Side-chain swaps in a minibinder against a peptidase A2 domain

The site on this peptidase A2 domain-containing protein from Bacteroidota posed a mixed chemical problem. A binder had to cover a largely nonpolar helix, meet the backbone of neighbouring strands and accommodate loops bearing both positive and negative charges.

Target sequence: MAKKKVDTVVKLSIENMEKSGHHLFLNLKINGKRCRFLLDTGASKTVIGKEWFEKNIGKEKLKTIKQETSGLHSVVSESYYGKIDLLELGSLQVKKYTSAVVELAHVNGMYSKFKIKKISGILGSDLLLQLNAVIDYKNATLTLS

Starting minibinder, 63 residues: MKEEEYLVLLVFEYKDKNGEERIKQLTFYATKKELDKVKKFIKKLKKKGISIIDFLRIPVPKN

A model of the two together, with the target as the first chain:
């Protein structure tokens, strides 16, 4: 008997952002905790919000790489990466994922002005490609496998 | 008529002097005209081999 590939379907929320087009959102779980992500095909990598990460996973789980001082004063900073144990998108699981961690407070401040719920991260092309994503605008769904 | 403004999140990845990947985030407001300068800045980063992780623009709503 041939084994069949099992797809999972995740609901998308599609929100009108006026001149920025429509933004797509989905719910997922990180380490068993529900969170809301922006789906962004223009993002090359998935990122997690620093505030959500610190509150729900722990600041001690952040990894920093000390950067040498450069001649560009405004560009020299520490970088943040965070390891998560489990990312769940519908019935699919991604284990032991390392993500860039970025500040989303200003983004969430702006979303609140459109009465859009805050996001905990941005789902990018790295995972969309890895999980064979199909974006269905007609049905407002994301199909993964 | 007031110029359109956007909140911009620009995230990019570069290698430091030790060859390790680093993340840089810039968050700022820009008018539509200023976005042209931001796009030119992005082109310069790409020519230097810097990967753009995201360039998210959110319009500032009118009162």
């Amino acid at each position: 008997m041939a084994k069949k590939k099992v797809d999972t379907v995740v609901k998308l929320s599609i929100e009108n952002m006026e001149k920025s087009g429509h933004h797509l959102f989905l719910n997922l779980k990180i380490n068993g905790k529900r969170c809301r992500f922006l789906l962004d095909t223009g993002a090359s990598k998935t990122v997690i919000g620093k505030e959500w990460f610190e509150k729900n996973i722990g600041k001690e789980k952040l990894k920093t790489i000390k950067q040498e001082t450069s001649g560009l004063h405004s560009v020299v900073s520490e970088s943040y990466y965070g390891k998560i144990d489990l990312l769940e998108l519908g019935s699919l699981q991604v284990k032991k994922y390392t993500s860039a961690v970025v500040e989303l407070a200003h983004v969430n401040g702006m979303y609140s002005k459109f009465k859009i719920k805050k996001i905990s991260g941005i789902l990018g092309s790295d995972l969309l490609l890895q999980l064979n994503a199909v974006i269905d605008y007609k049905n407002a769904t994301l199909t993964l496998s | 008529m007031k110029e359109e403004e956007y909140l911009v999140l620009l995230v990019f990845e570069y290698k430091d002097k030790n060859g390790e990947e680093r993340i840089k985030q810039l968050t700022f407001y820009a008018t539509k005209k200023e976005l042209d300068k931001v796009k030119k800045f992005i082109k310069k980063l790409k020519k230097k081999g810097i990967s753009i992780i995201d360039f998210l623009r959110i319009p500032v709503p009118k009162n």

All structures and outcomes were computed, with a prediction rather than an assay settling each verdict. Each mutant was made from the best design so far, called the template, and compared with it.

At the start, the binder's first strand laid Leu7 and Leu9 against the target helix around Val107. Its second strand reached target Ser79, Tyr81 and Glu103. Its third ran from target Ser44 toward Met110, Tyr111 and Phe114.

For the mutant Glu4Gly with Phe12Tyr, predicted affinity was similar to the template's. Glu4, in the binder's opening loop, had formed a salt bridge with target Lys19. Glycine gave this up, while binder Tyr6 came to rest on the lysine. Neither aromatic residue at position 12, on the first strand, held a steady target contact. The template was unchanged.

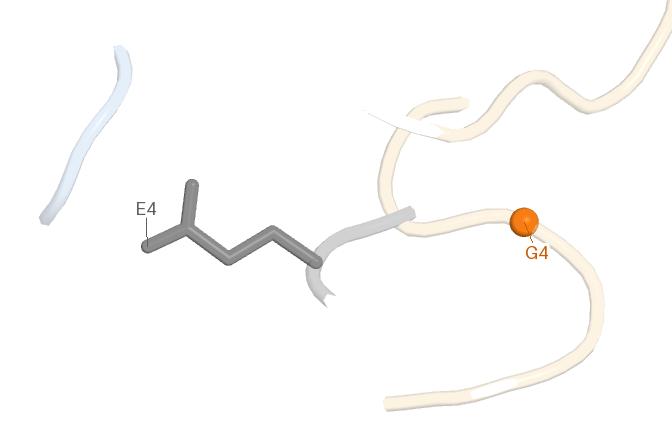
Glu4Gly, with the old binder laid onto the new pose and no target residue near enough to draw; close-ups show old side chains in gray, new ones in orange and target residues in blue. Here and below, any dashes link polar atoms that lie close in one sampled model; the text goes by what most predictions agree on, which may be fewer bonds.

Lys24Trp was evaluated next, and was predicted to bind as tightly as the template. On the second strand, lysine had only grazed target Ser77, and tryptophan found no lasting partner. The large ring apparently had nothing to pack against, and it was not kept.

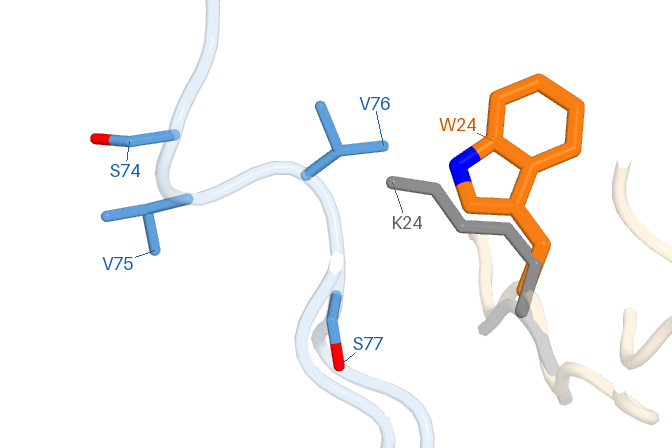
Lys24Trp beside target Ser74, Val75, Val76 and Ser77.

The Lys24Glu mutant's predicted binding was judged equivalent, and the template stood. Glutamate brushed target Ser77 just as lysine had. Tolerance of both a ring and a reversed charge suggested that this side chain contributed little.

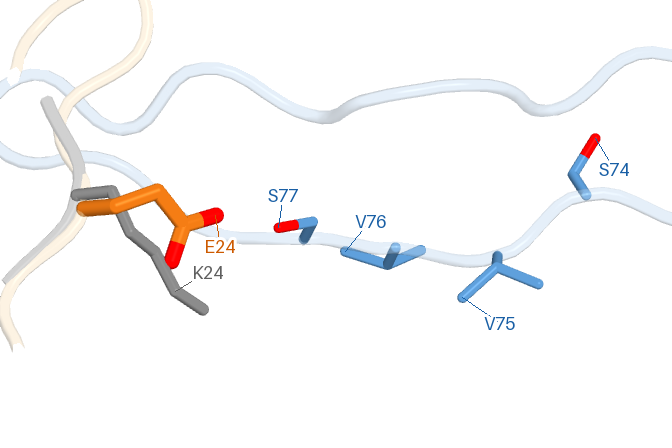
Lys24Glu beside target residues Ser74 to Ser77.

With Glu4Lys and Pro61Thr, predicted affinity was similar. The salt bridge from position 4 disappeared, but binder Glu5 took over the pairing with target Lys19. In the binder's tail, threonine lay against target Lys113 and Phe114 as proline had. Both changes seemed to be absorbed locally, and neither was retained.

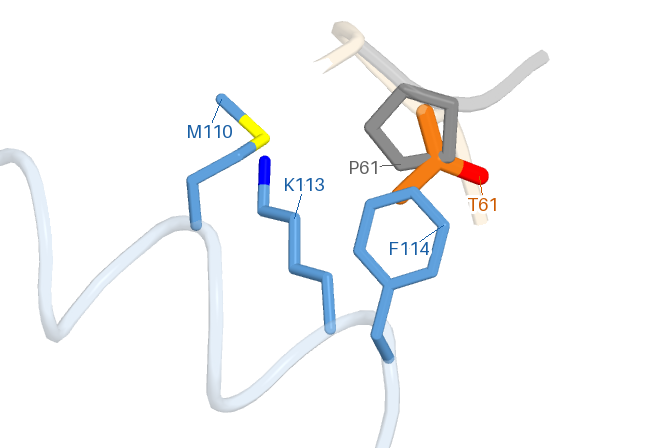
Pro61Thr with target Met110, Lys113 and Phe114.

Thr27Arg gave a binder predicted to be looser than the template, and was dropped. Threonine, on the second strand, had packed against target His106. Arginine added a hydrogen bond to it and a salt bridge to target Glu103, while binder Gln25 lost its packing on that glutamate. The long side chain may have crowded its neighbour, at a cost the new polar bonds did not repay.

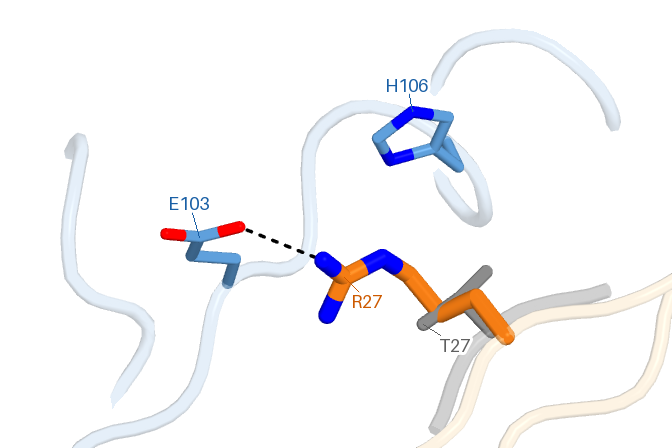
Thr27Arg with target Glu103 and His106.

For Glu21Arg with Ile58Leu, predicted binding was judged better. Glu21, on the second strand, had scarcely reached target Ile65 and Tyr81. Arginine packed on Tyr81, despite lying near the like charge of target Lys45. On the third strand, leucine kept isoleucine's nonpolar contacts with target Val107, Met110 and Tyr111. Binder Glu13 also gained packing on target Tyr81, and binder Arg22 engaged target Glu78 and Tyr80. Fuller coverage of these tyrosines may have helped, but neither swap could be credited alone. This mutant became the template.

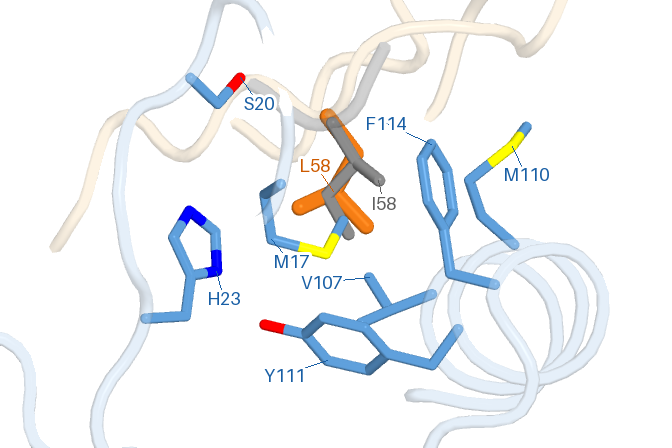
Ile58Leu among target Met17, Ser20, His23, Val107, Met110, Tyr111 and Phe114.

With Arg22Val, predicted affinity was higher, and the swap was carried forward. On the second strand, arginine had made a salt bridge to target Glu78 and a hydrogen bond to Tyr80. Valine gave up both but still packed on target Ile65 and Tyr80. Binder Tyr14 now lay against Glu78, which lost its salt bridge with binder Lys24. Valine favors strand geometry and may have supplied the useful packing without the cost of immobilizing a long, charged chain.

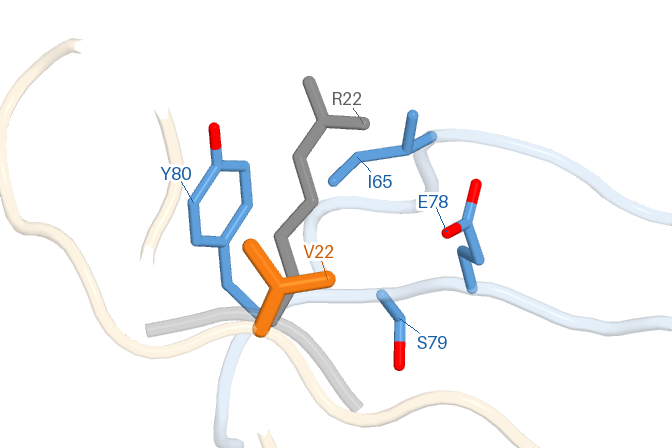
Arg22Val with target Ile65, Glu78, Ser79 and Tyr80.

Tyr14Asn with Asp16Glu produced a binder predicted to be far looser than the new template. On the first strand, Tyr14 had packed on and hydrogen-bonded to target Glu78, while Asp16 had hydrogen-bonded to target Tyr80. The shorter asparagine held no steady contact, and the longer glutamate merely skimmed target Gln67. Binder Arg21 and Tyr29 also lost packing. Side-chain reach probably mattered here, though the swaps were not separated. Both were discarded.

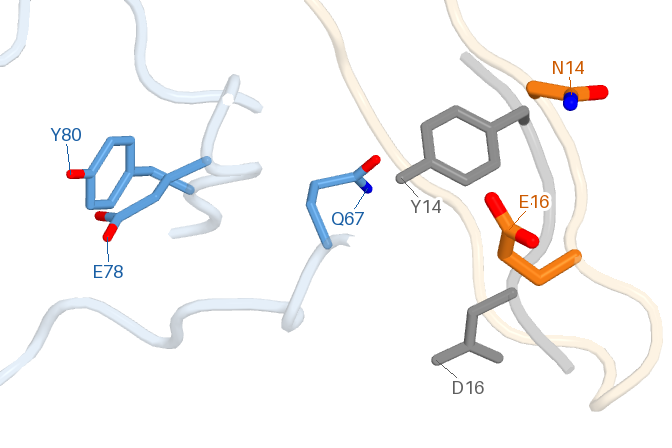
Tyr14Asn and Asp16Glu with target Gln67, Glu78 and Tyr80.

The Ile53Thr mutant's predicted binding was judged far worse, and it was rejected. Ile53, on the third strand, had paired its backbone with target Ser44 and packed against Lys45. With threonine, the complex could not be modelled reliably. Threonine is also branched but smaller and polar, so nonpolar bulk appeared necessary to support the backbone pairing.

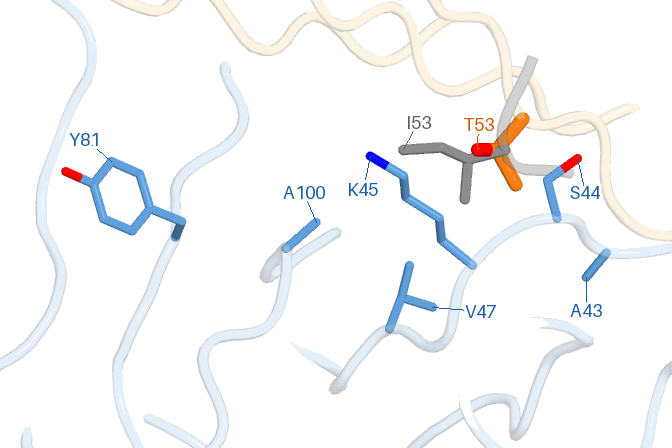
Ile53Thr among target Ala43, Ser44, Lys45, Val47, Tyr81 and Ala100.

For Glu13Arg with Glu20Lys, predicted affinity was far lower. Glu13, on the first strand, had formed a salt bridge with target Lys45 and both packed on and hydrogen-bonded to Tyr81. Arginine lost these contacts and set a positive charge beside the lysine. On the second strand, Lys20 lost the packing that glutamate had made on target Tyr80. Repulsion at position 13 was a plausible cause, though not an isolated one. Neither swap was kept.

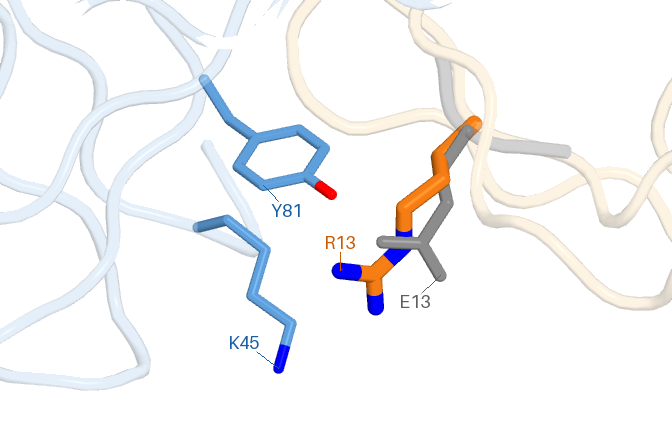
Glu13Arg with target Lys45 and Tyr81.

Glu4Asp with Arg57Asn was predicted to bind far more loosely than the template, which remained in place. Aspartate restored a salt bridge to target Lys19, where Glu4 by then only packed. On the third strand, asparagine kept arginine's backbone hydrogen bond to target Ser20 and added another. These local gains did not explain the result. Farther away, binder Glu13 lost its hydrogen bond to target Tyr81, and Tyr14 let go of target Glu78. Earlier tolerance at position 4 cast suspicion on Arg57Asn without proving it responsible.

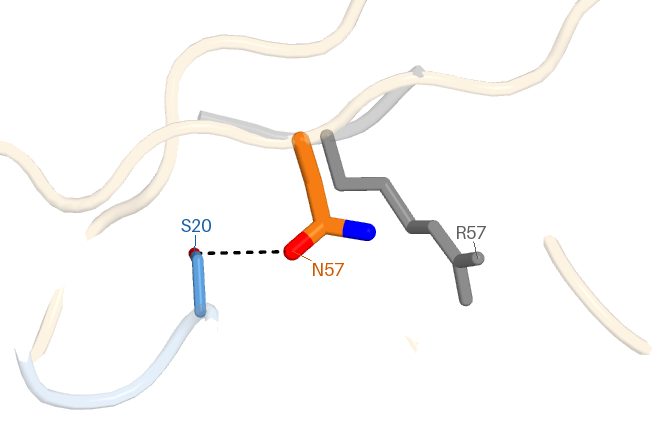
Arg57Asn beside target Ser20.

The Glu4Ile mutant's predicted binding was judged equivalent, and it was not adopted. Isoleucine left target Lys19, and binder Glu5 again supplied a salt bridge in its place. The loop seemed able to meet this lysine in several ways.

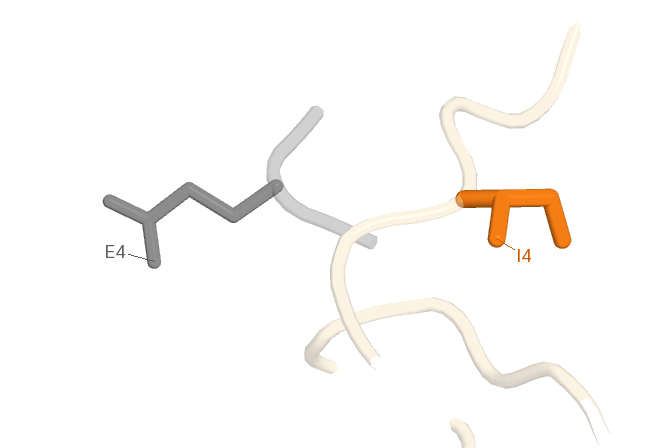
Glu4Ile, with the old binder laid onto the new pose and no target residue close enough to draw.

With Gln25Tyr and Ile52Val, predicted affinity was lower. On the second strand, tyrosine preserved glutamine's backbone pairing with target Ser77 and its contacts with Val102 and Glu103, adding packing on Ser79 and another hydrogen bond to Glu103. On the third, valine kept the backbone bond to target Ser44. However, binder Leu7, Tyr14 and Asp16 lost contacts with target Val107, Glu78 and Tyr80, respectively. Either the larger ring or the smaller aliphatic group might have shifted the fit, and both were dropped.

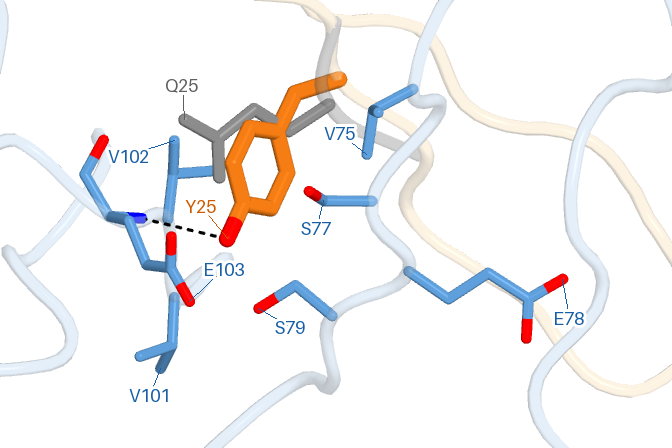
Gln25Tyr with target Val75, Ser77, Glu78, Ser79, Val101, Val102 and Glu103.

Asp16Tyr with Ile53Asn gave a binder predicted to be far looser, and was discarded. No dependable binding arrangement emerged. The swaps removed the aspartate that had bonded to target Tyr80 and the isoleucine that had packed on target Lys45. A polar residue at position 53 echoed Ile53Thr, although Asp16Tyr could also have contributed.

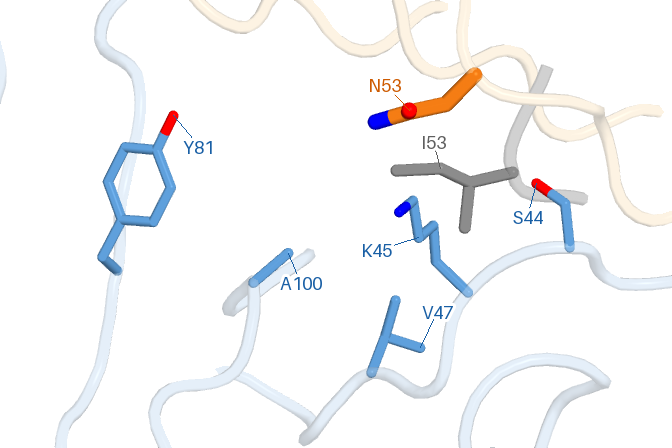
Ile53Asn among target Ser44, Lys45, Val47, Tyr81 and Ala100.

The Arg21Ile mutant's predicted binding was judged worse, so arginine stayed. Isoleucine still packed on target Tyr81 and removed the like charge near Lys45, but binder Tyr14 lost its packing on target Glu78. Arginine's long chain and flat, charged tip may have suited the aromatic ring well enough to outweigh any repulsion.

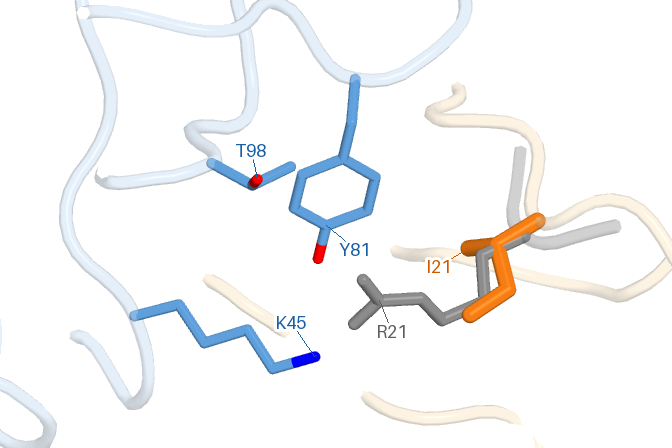
Arg21Ile with target Lys45, Tyr81 and Thr98.

For Glu4Lys with Tyr6Glu, predicted affinity was similar, leaving the template unchanged. Lys4 had no lasting contact with target Lys19. On the first strand, Tyr6 had only brushed target Lys19 and Ser20, and glutamate brushed Lys19 without forming a salt bridge. Both positions appeared peripheral.

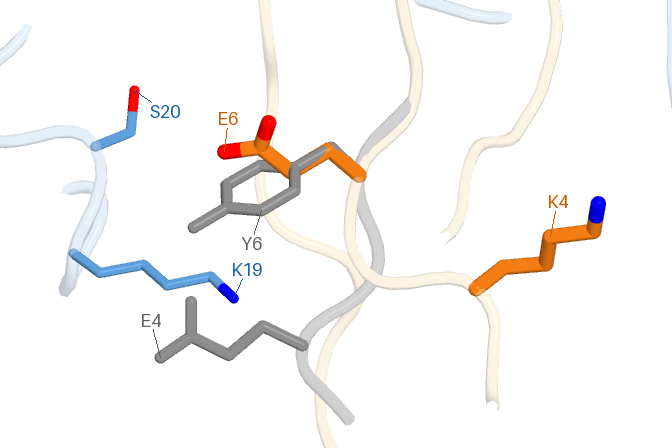
Tyr6Glu and Glu4Lys with target Lys19 and Ser20.

Ile52Tyr was predicted to make a far looser binder, and was rejected. Tyrosine kept the third strand's backbone bond to target Ser44 and added a hydrogen bond to the backbone of Gly42. Yet binder Leu7 and Tyr29 lost packing on target Val107 and Met110. Accommodating the ring may have disturbed the binder's seating on that helix.

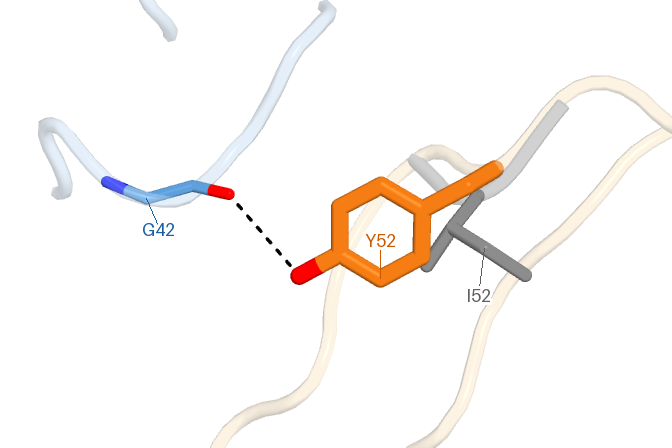
Ile52Tyr beside target Gly42.

For Leu58His with Val60Ser, predicted binding was judged far worse, and neither swap was kept. Leu58 had packed on target Val107, Met110 and Tyr111, and Val60, in the tail, on Met110. The mutant could not be placed on the target with confidence. Polar groups probably matched this nonpolar surface poorly, though their separate effects were unknown.

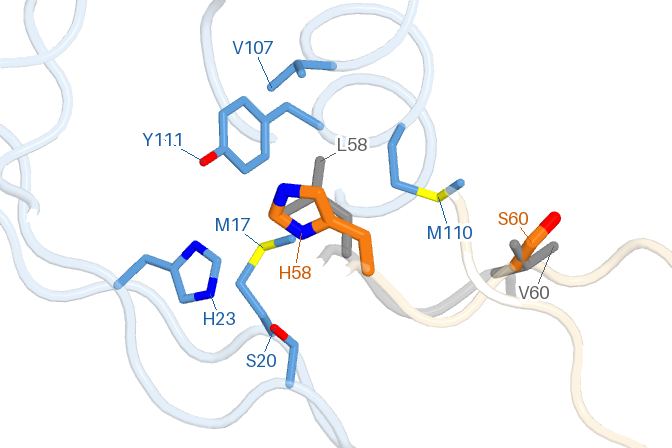
Leu58His and Val60Ser with target Met17, Ser20, His23, Val107, Met110 and Tyr111.

With Ile50Thr, predicted affinity was far lower, and the template was retained. Neither residue, in the loop before the third strand, touched the target steadily, so direct contacts offered no explanation. Binder Leu7 lost packing on target Val107, and Tyr14 lost its hold on target Glu78. Isoleucine may have supported the binder's own fold.

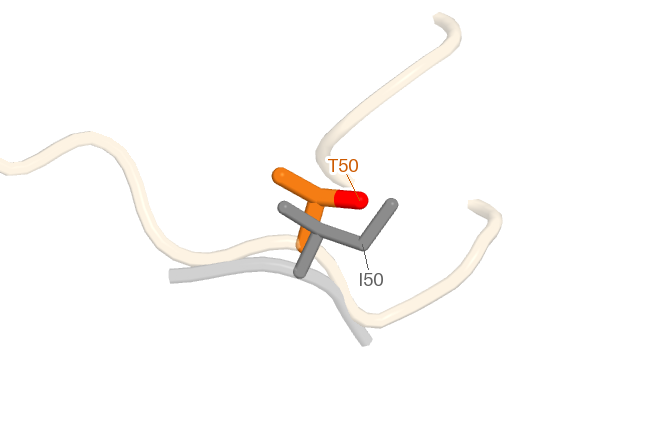
Ile50Thr, with no target residue near enough to draw.

The best design overall carried Glu21Arg, Arg22Val and Ile58Leu. It was predicted to bind far better than the starting design, and its interface was modelled with confidence.

Final sequence: MKEEEYLVLLVFEYKDKNGERVIKQLTFYATKKELDKVKKFIKKLKKKGISIIDFLRLPVPKN

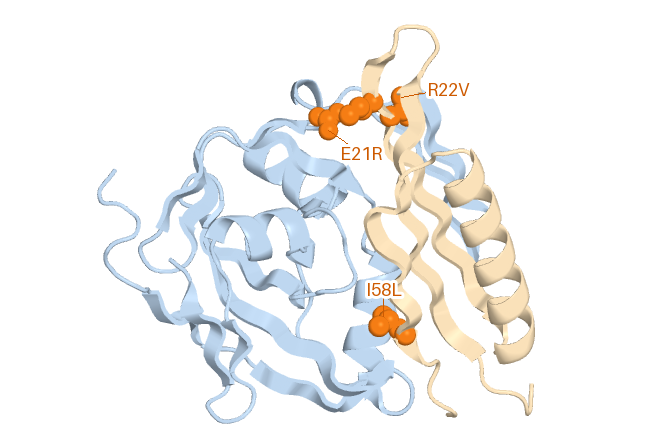
The final complex, with the target in pale blue, the binder in pale orange and side chains differing from the start as orange spheres.

The predictions favored nonpolar cover for the target helix at Val107, Met110 and Tyr111, supplied by binder Leu7, Leu9, Leu56, Leu58 and Val60. They also favored a second strand paired through its backbone, with binder Ile23, Gln25 and Thr27 meeting target Ser79, Ser77 and Val75. On the third strand, binder Ile53 anchored the contact with target Ser44 and Lys45, best accompanied by isoleucine at positions 50 and 52.

Around target Glu78, Tyr80 and Tyr81, the favored binder had a compact nonpolar residue at 22, arginine at 21 and tyrosine at 14. It retained acidic residues at 16 and 20, and a glutamate at 13 facing target Lys45, although the evidence for these and Tyr14 came from paired swaps. Binder positions 4, 6, 12, 24 and 61 tolerated the changes tried.

The predictions argued against polar replacements at 50, 53 or the 58 and 60 pair, against bulky ones at 27 and 52, and tentatively against a positive charge at 13 or asparagine at 57. An added hydrogen bond or salt bridge was a poor guide to predicted affinity when packing elsewhere was lost.